Reading the interface of an antibody designed against a HicA family toxin

The target is a type II toxin-antitoxin system HicA family toxin from a Chloroflexota bacterium: MTLRSRYQRTLERIFARPTASDIRWAEVISLMRALDVEISEGSGSRVRFRRDTISAIVHRRHPRPVLSQPAVRTVANFFNDIGVSP

The starting antibody Fv, with its heavy chain (HC) and light chain (LC) each numbered sequentially: VH: QVQLQESGPGLVKPSETLSVTCTVSGGSNSRFIIIWGWIRQPPGKGLEWIGSIDHHGFTSYNPSLKSRVTISVDTSKNQFSLKLSSVTAADTAVYYCARSPIKYDRKRRRFDGIYLQHWGQGTLVTVSS VL: DIQMTQSPSTLSASVGDSVTITCRASQSISNYLAWYQQKPGKAPKLLIYKASTLQSGVPSRFSGSGSGTEFTLTISSLQPDDFATYYCQQDYSDYLTFGQGTKLEIK

Co-folded model of the target and the binder:
């Protein structure tokens, strides 16, 4: 398995139904960087993803290493809005 | 500009472990995911991919070498390393480290392939008694 | 395993010539192909990726084409600097493989 295939699989897992509960923050951050998405951290554990004029805000639930299922859906919707799909 | 520099032992005895380190310099905080690879070239011969690693430490190895290869990354030192165990004369080669971004093509809705944009200058490792 | 076979193994040509180097994959690799140039004692240099996309800083006399199983690198109007060894590389499968190389020599 190439390392490219690993990122493709993470993208597929983010769009999966039912919504995945095991998506790690590190995986999402890496995928956003591969998609040329601007990542910024705000107050109150907020993480903002921005590309072009489209933004999404996701709350990081420290100390949990995985995204909540609502956060995964927010990320999937953001990807759709910027023209990214599995 | 990103620069890669290999450092290795020059000479390794048969049956021992070959170890080469790649040091990355030049402000490599890319917005893209970076894949770090090891490639070797025996004198007068072609290129052989050994394996690759990402910043998570996930590796991909050439199946013909997989049982003998370990690739690791030390992000605090901007280094990644190759260890190849149980070497023979057939492992004599110039060892290169190389770097590729991972990019997504939104028009094609798929990731681009791995292409090695940056290479170190290579270091010769000779396996000899 | 995807095997990459280059032809010819050696090519002789003169400055000003146009030459074509072929790379064949043992199965379809879509457009997941790159071309590299290597001069003696130097590391390979990326020329073309995604089968036909020219890398930044590479002269436009280099071009790539093909998809699936057959790919070509064309060098028009050869310059002295172009005499080198050329490698193709695939990234469709679970691991990277290179072709065996094509040495371009001055006639």
């Amino acid at each position: 398995m190439t390392l490219r295939s690993r990122y493709q699989r993470t993208l597929e897992r983010i769009f999966a139904r039912p919504t995945a509960s095991d998506i790690r923050w590190a995986e999402v951050i890496s995928l956003m960087r591969a998609l040329d998405v601007e990542i910024s951290e705000g107050s109150g554990s907020r993480v903002r993803f921005r590309r072009d004029t489209i933004s999404a805000i996701v709350h990081r639930r420290h100390p949990r290493p995985v995204l909540s299922q609502p956060a995964v859906r927010t990320v999937a919707n953001f990807f759709n809005d910027i023209g990214v799909s599995p | 500009q990103v620069q890669l520099q290999e450092s290795g032992p020059g000479l390794v005895k048969p049956s021992e472990t070959l170890s080469v380190t790649c040091t990355v310099s030049g402000g490599s905080n890319s917005r893209f995911i970076i894949i770090w690879g090891w490639i070797r070239q025996p004198p007068g011969k072609g290129l052989e991919w050994i394996g690759s690693i990402d910043h998570h430490g996930f590796t991909s190895y050439n199946p013909s070498l997989k049982s003998r290869v370990t690739i690791s990354v030390d992000t605090s030192k901007n280094q990644f390393s190759l260890k190849l165990s149980s070497v023979t004369a057939a492992d004599t080669a110039v060892y290169y480290c190389a770097r590729s971004p991972i990019k997504y093509d939104r028009k094609r809705r798929r990731f681009d392939g791995i292409y090695l944009q940056h290479w170190g200058q290579g270091t010769l490792v000779t396996v000899s008694s | 395993d995807i095997q990459m076979t280059q032809s010819p193994s050696t090519l002789s040509a003169s400055v000003g010539d146009s030459v074509t180097i072929t790379c064949r994959a043992s199965q379809s690799i879509s457009n997941y192909l790159a071309w590299y140039q290597q001069k003696p004692g130097k590391a390979p240099k990326l020329l073309i990726y995604k089968a036909s996309t020219l890398q930044s800083g590479v002269p436009s006399r280099f071009s790539g084409s093909g998809s699936g199983t057959e790919f070509t690198l064309t060098i028009s109007s050869l310059q002295p600097d172009d005499f080198a060894t050329y490698y193709c590389q695939q990234d469709y499968s679970d691991y990277l493989t290179f072709g065996q190389g094509t040495k371009l020599e001055i006639k």

All structures here are predicted, and every verdict on binding comes from scoring their interfaces rather than from measurement.

What happens with HC Ile102Thr? This isoleucine, in CDR-H3, rests against Arg4 and Tyr7 on the target's N-terminal helix.

Result: The candidate is expected to be a much weaker binder than the starting design, and no reliable pose emerges. Threonine is smaller and more polar, so it probably covers the tyrosine ring and the arginine's carbon chain poorly. The starting design stays.

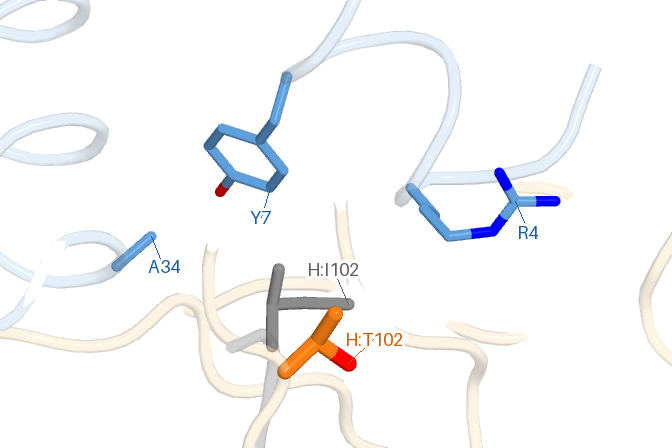
HC Ile102Thr laid onto the earlier pose near target Arg4, Tyr7 and Ala34, with the old side chain gray, the new one orange and target residues blue. Each close-up shows one of several predicted models, with close polar atoms joined by dashes; only those that persist from model to model count as bonds in the text.

How does HC Asp54Ile/LC Tyr32Phe compare? The aspartate in CDR-H2 hydrogen bonds to target Tyr7, and the tyrosine in CDR-L1 lies against target Arg4.

Result: The pair is predicted to impair binding and is set aside. Its pose is uncertain. Isoleucine cannot keep the bond to Tyr7, a plausible cost, but the loss of the LC tyrosine's hydroxyl may also matter.

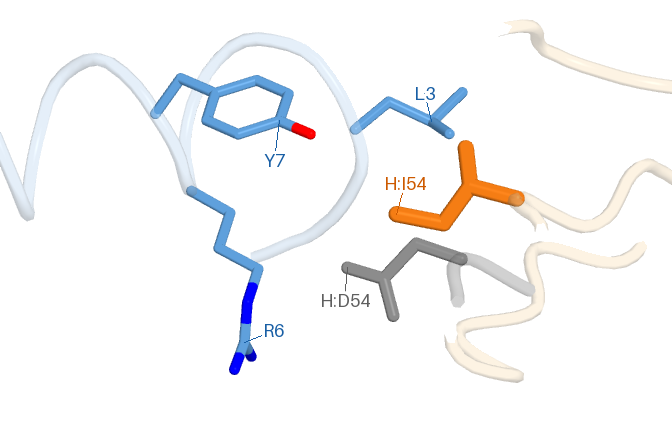
HC Asp54Ile with target Leu3, Arg6 and Tyr7.

What about LC Tyr32His/Asp91Asn? Both original residues meet target Arg4, the tyrosine by packing and the CDR-L3 aspartate through a salt bridge and a backbone hydrogen bond.

Result: This candidate is far inferior by the score and cannot be placed with confidence. Shrinking the ring and removing the negative charge probably leave Arg4 poorly held, though their effects cannot be separated.

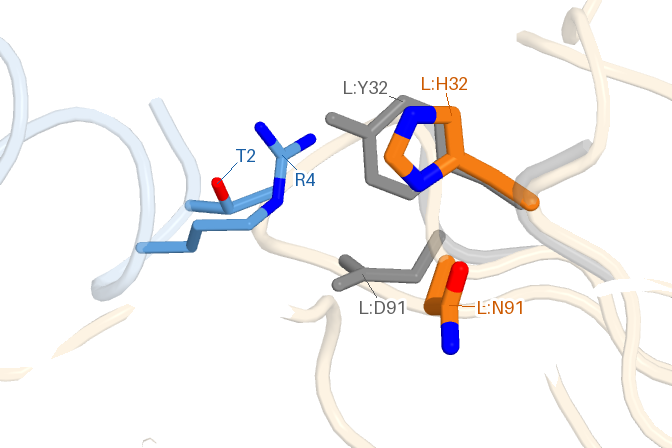
LC Tyr32His/Asp91Asn laid onto the earlier pose near target Thr2 and Arg4.

How does HC Arg106Leu fare? This CDR-H3 arginine forms a salt bridge with target Asp52, bonds to the Ile82 backbone and leans on Val84. It also sits near the like charge of target Arg51.

Result: Predicted binding is about unchanged, and the starting design is kept. Leucine only grazes the target, and elsewhere the model loses the salt bridge from LC Asp91 to target Arg4. Relief from charge repulsion may offset the lost contacts.

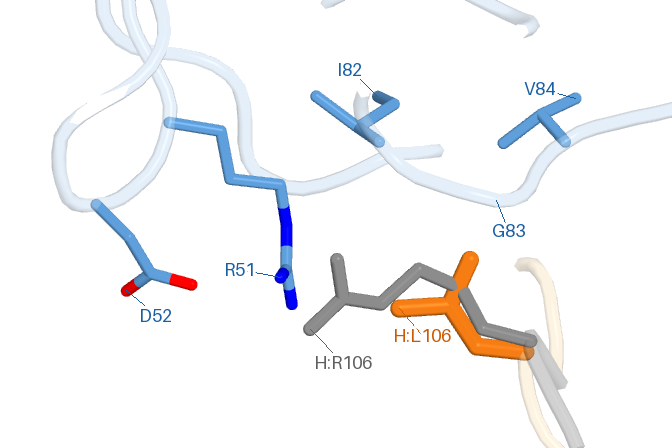
HC Arg106Leu with target Arg51, Asp52, Ile82, Gly83 and Val84.

What follows from HC Ile35Thr/Tyr104Ile? The CDR-H1 isoleucine touches target Leu3. The CDR-H3 tyrosine packs against target Leu35 and Val84 and hydrogen bonds to the Ser85 backbone.

Result: A much weaker binder is expected, with no dependable pose. Both swaps reduce side chains that cover nonpolar surface, and isoleucine cannot replace the tyrosine's hydrogen bond. Either could be responsible, and neither is kept.

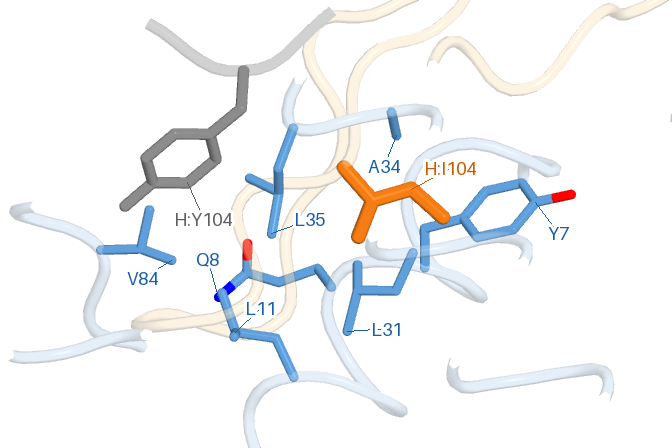
HC Tyr104Ile laid onto the earlier pose near target residues including Leu11, Leu35 and Val84.

What does HC Phe111Tyr/LC Tyr92Phe do? The CDR-H3 phenylalanine nestles among target Arg4, Tyr7, Gln8 and Leu31, while the CDR-L3 tyrosine just brushes Arg4.

Result: The swaps are predicted to impair binding severely, and the pose is unresolved. A hydroxyl added to the closely surrounded HC ring may lack room or a bonding partner, although the LC swap could contribute. The starting design still stands.

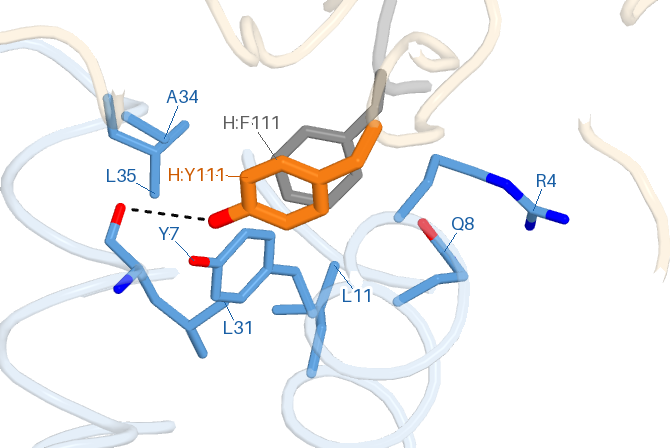
HC Phe111Tyr with target residues including Arg4, Tyr7, Gln8 and Leu31.

Where does HC His56Asn/Ile114Thr lead? The CDR-H2 histidine both packs against and hydrogen bonds to target Ser30. The CDR-H3 isoleucine makes only glancing contact with target Arg4.

Result: This candidate is expected to be a stronger binder and becomes the best design so far, carrying both swaps forward. Asparagine keeps the bond to Ser30, and threonine remains marginal. HC Phe111 gains a backbone hydrogen bond to target Gln8, while HC Arg106 loses its salt bridge. The binder may settle more favorably overall, but the contacts single out neither swap.

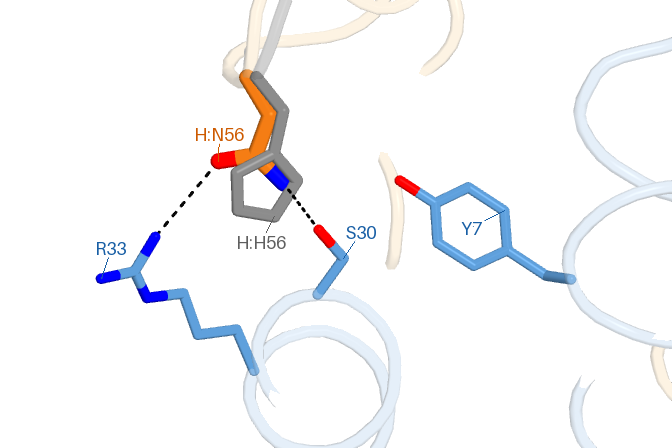
HC His56Asn near target Tyr7, Ser30 and Arg33, with the old binder laid onto the new pose.

What comes of HC Asp112Lys/LC Ser93Met? The CDR-H3 aspartate lies at the fringe of target Arg4, and the CDR-L3 serine has a backbone hydrogen bond with target Ser5.

Result: By the score it is inferior to the best design so far and is dropped. Methionine makes no lasting contact, and HC Ser60 loses its hold on target Met1 and Leu3. Lysine hardly touches Arg4, but a positive charge nearby may still be unwelcome.

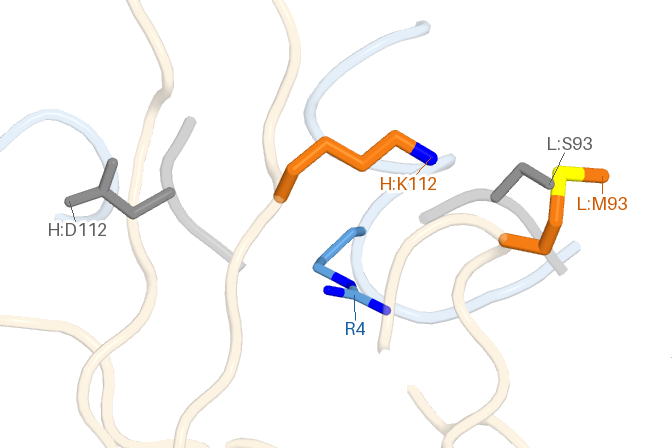
HC Asp112Lys/LC Ser93Met near target Arg4, with the old binder laid onto the new pose.

How does HC Ile33Leu/Asp54Arg turn out? The CDR-H1 isoleucine rests on target Tyr7 and Ala34. The aspartate touches target Leu3 and hydrogen bonds to Tyr7.

Result: Binding is predicted to be greatly impaired, and no trustworthy pose is found. A long, positive side chain probably suits this arginine-rich helix poorly, though leucine's different shape may add to the problem. Both swaps are discarded.

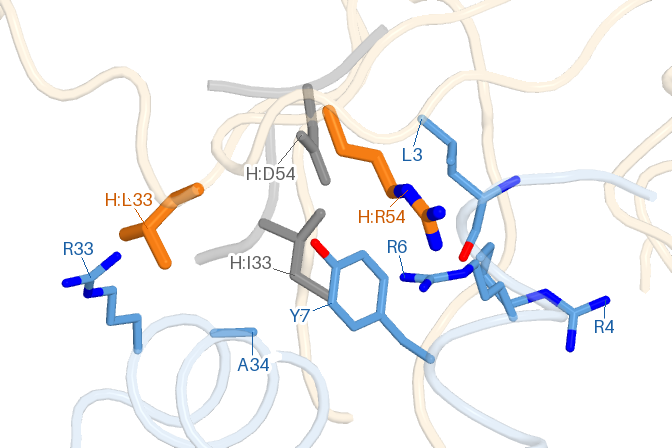
HC Ile33Leu/Asp54Arg laid onto the earlier pose near target residues including Leu3, Arg6, Tyr7 and Ala34.

What is the effect of HC Tyr104Ser? The tyrosine still spans target Leu35 and Val84 and bonds to the Ser85 backbone.

Result: The candidate is far inferior by the score, with an uncertain pose. This lone swap shows that the predictions depend on the tyrosine, which stays. Serine has a hydroxyl too, but presumably lacks both the reach to use it and the bulk to cover the nonpolar patch.

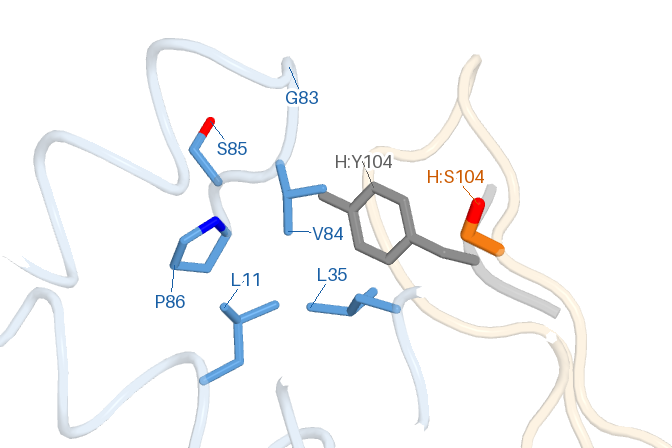
HC Tyr104Ser laid onto the earlier pose near target residues including Leu35, Val84 and Ser85.

What happens with HC Phe58His/Thr114Ile? The CDR-H2 phenylalanine lies against target Arg6. The threonine skims target Arg4, and its swap restores the starting residue.

Result: A weaker binder is expected, so the best design so far is unchanged. Histidine still meets Arg6, isoleucine has no steady contact, and HC Ser60 slips from target Met1 and Thr2. The smaller, more polar ring may pack less well, or the reversal may undo part of the earlier gain.

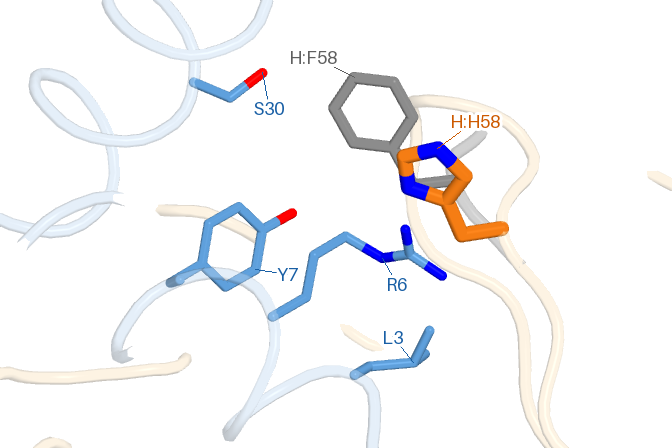
HC Phe58His with target Leu3, Arg6, Tyr7 and Ser30.

How about HC Thr114Trp/LC Tyr92Asp? The threonine is at the edge of target Arg4, with which the LC tyrosine now has a backbone hydrogen bond.

Result: These swaps are predicted to impair binding and are not kept. Aspartate forms a salt bridge with Arg4, while tryptophan finds no stable partner on the target. The contacts do not explain the decline, but an added salt bridge evidently does not guarantee a better prediction.

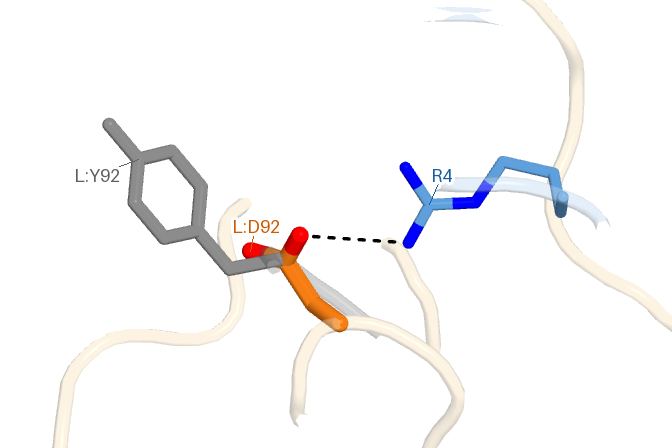
LC Tyr92Asp with target Arg4.

What does HC Tyr104Gly/LC Asp91Ala bring? The tyrosine contacts target Leu35, Val84 and Ser85. The aspartate packs against and bonds to target Thr2, besides pairing with Arg4.

Result: It is expected to be a far weaker binder, and the model cannot settle on a pose. Losing the tyrosine could be enough, judging by the serine swap, so the separate cost of removing the aspartate is unknown. Both original residues stay.

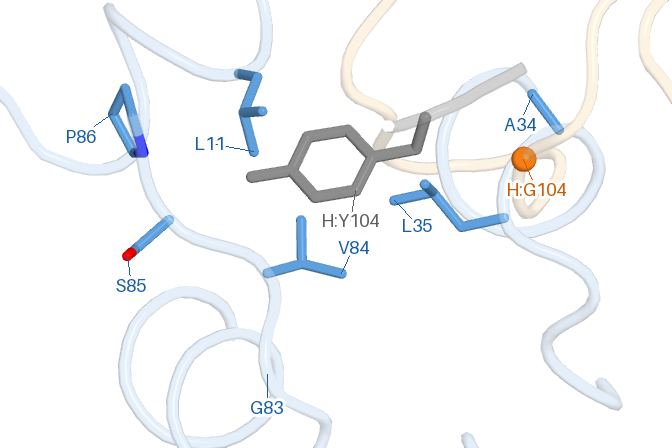
HC Tyr104Gly laid onto the earlier pose near target residues including Leu35, Val84 and Ser85.

How does HC Ile33Glu/Phe58Trp compare? The isoleucine sits against target Tyr7 and Ala34, and the phenylalanine against target Arg6.

Result: The score marks this candidate as inferior, and it is left behind. Glutamate packs against target Arg33 and Ala34 without forming a salt bridge, and tryptophan reaches both Arg6 and Tyr7. HC Leu or Ile packing is sensitive to its neighbors, and here HC Ile102 shifts from target Arg4 to Tyr7 and Ala34. An unpaired charge or the larger ring may be the cost.

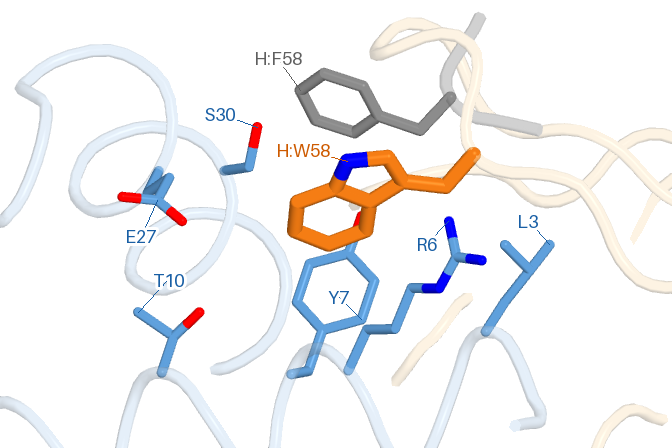
HC Phe58Trp with target residues including Leu3, Arg6, Tyr7 and Ser30.

What follows from HC Ile33Ser? The isoleucine's contacts with target Tyr7 and Ala34 are both packing interactions.

Result: The swap is predicted to improve binding and joins the best design so far. Serine hydrogen bonds to the backbone of target Ala34. HC Phe32 now meets target Arg33 and HC Ile35 reaches Tyr7, although HC Arg31 loses its salt bridge to target Asp36. A small polar residue may let neighboring side chains settle closer, which leucine and glutamate would not allow.

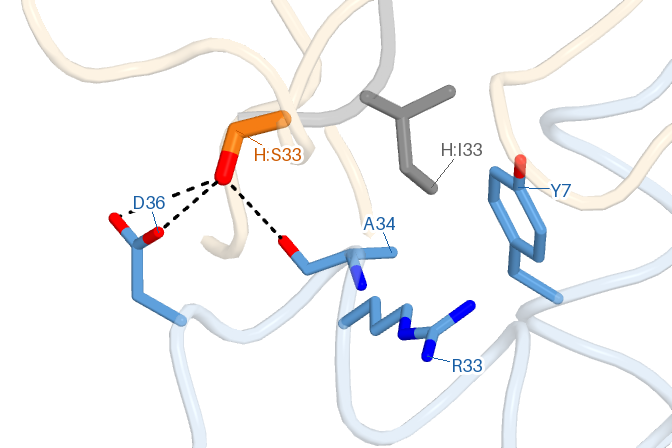
HC Ile33Ser with target Tyr7, Arg33, Ala34 and Asp36.

What about HC Ile102Leu/LC Tyr95Arg? The isoleucine now packs against target Tyr7 and Ala34, while the CDR-L3 tyrosine grazes target Met1 and Thr2.

Result: The candidate is superior by the score and, with both swaps, becomes the best design so far. Leucine covers target Arg4 and Tyr7, while arginine only brushes Thr2. HC Ser52 and Asp54 gain packing against target Leu3, and HC Asn56 bonds to Tyr7. Unlike threonine, leucine keeps the nonpolar bulk, and its shape may fit better, though the LC swap could share the credit.

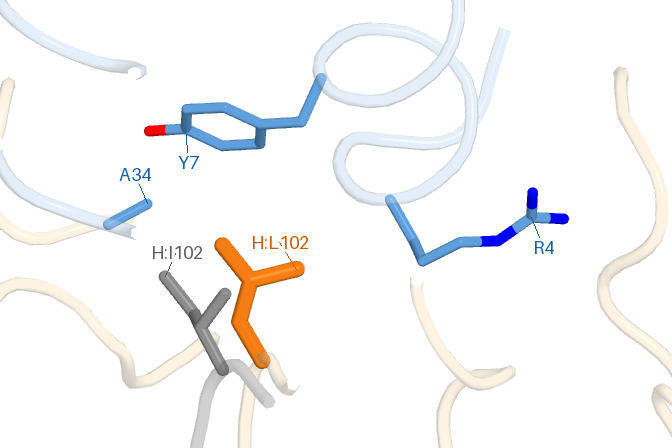
HC Ile102Leu with target Arg4, Tyr7 and Ala34.

How does HC Arg106Leu/Asp112Ser fare? The arginine, still near target Arg51, bonds to the backbones of target Ile82 and Gly83. The aspartate lightly touches target Arg4.

Result: The pair is expected to make a weaker binder and is not adopted. Leucine packs against Gly83, serine has a backbone hydrogen bond with Arg4, and HC Ser52 and Ser60 lose contact with target Leu3. The leucine swap was neutral earlier, which casts suspicion on losing the negative charge near Arg4, but the surrounding design has changed since then.

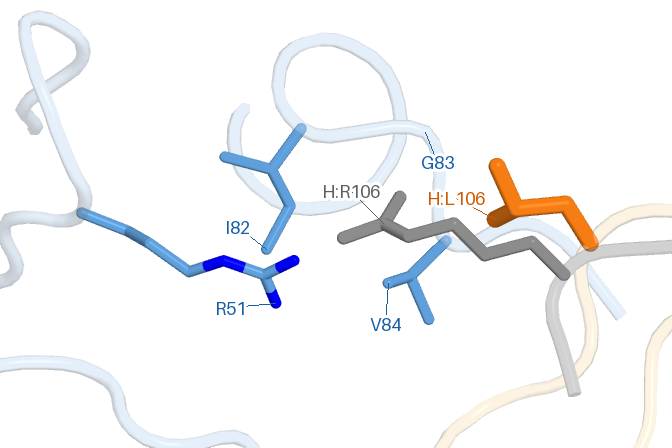
HC Arg106Leu with target Arg51, Ile82, Gly83 and Val84.

The overall best design carries HC Ile33Ser/His56Asn/Ile102Leu/Ile114Thr and LC Tyr95Arg. It has a confidently modelled interface and is expected to be a much stronger binder than the starting design. Its sequence is: VH: QVQLQESGPGLVKPSETLSVTCTVSGGSNSRFSIIWGWIRQPPGKGLEWIGSIDHNGFTSYNPSLKSRVTISVDTSKNQFSLKLSSVTAADTAVYYCARSPLKYDRKRRRFDGTYLQHWGQGTLVTVSS VL: DIQMTQSPSTLSASVGDSVTITCRASQSISNYLAWYQQKPGKAPKLLIYKASTLQSGVPSRFSGSGSGTEFTLTISSLQPDDFATYYCQQDYSDRLTFGQGTKLEIK

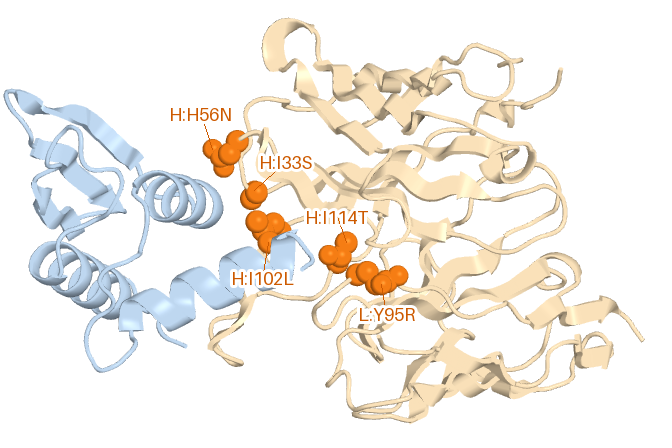
The whole final complex, with the target pale blue, the binder pale orange and side chains that differ from the start as orange spheres.

The predictions favor a binder that wraps the target's N-terminal helix and fills the nonpolar surface beside it. HC Tyr104 supplies a large ring against target Leu11, Leu35 and Val84, plus a bond to the Ser85 backbone. HC Leu102 and Phe111 cover target Arg4 and Tyr7 with nonpolar side chains. Arg4 also meets the ring of LC Tyr32 and the negative charge of LC Asp91, while HC Asp54 and Asn56 offer polar partners to Tyr7. HC Ile35 covers target Leu3, and HC Phe58 lies against Arg6. A small serine is favored at HC position 33, although its hydrogen bond is not among the final contacts.

The clearest things to avoid, according to the predictions, are small polar residues at HC positions 102 and 104. Evidence from paired swaps is less certain, but it argues against adding a hydroxyl to HC Phe111, resizing HC Phe58, or removing the negative charges at HC Asp54, HC Asp112 and LC Asp91.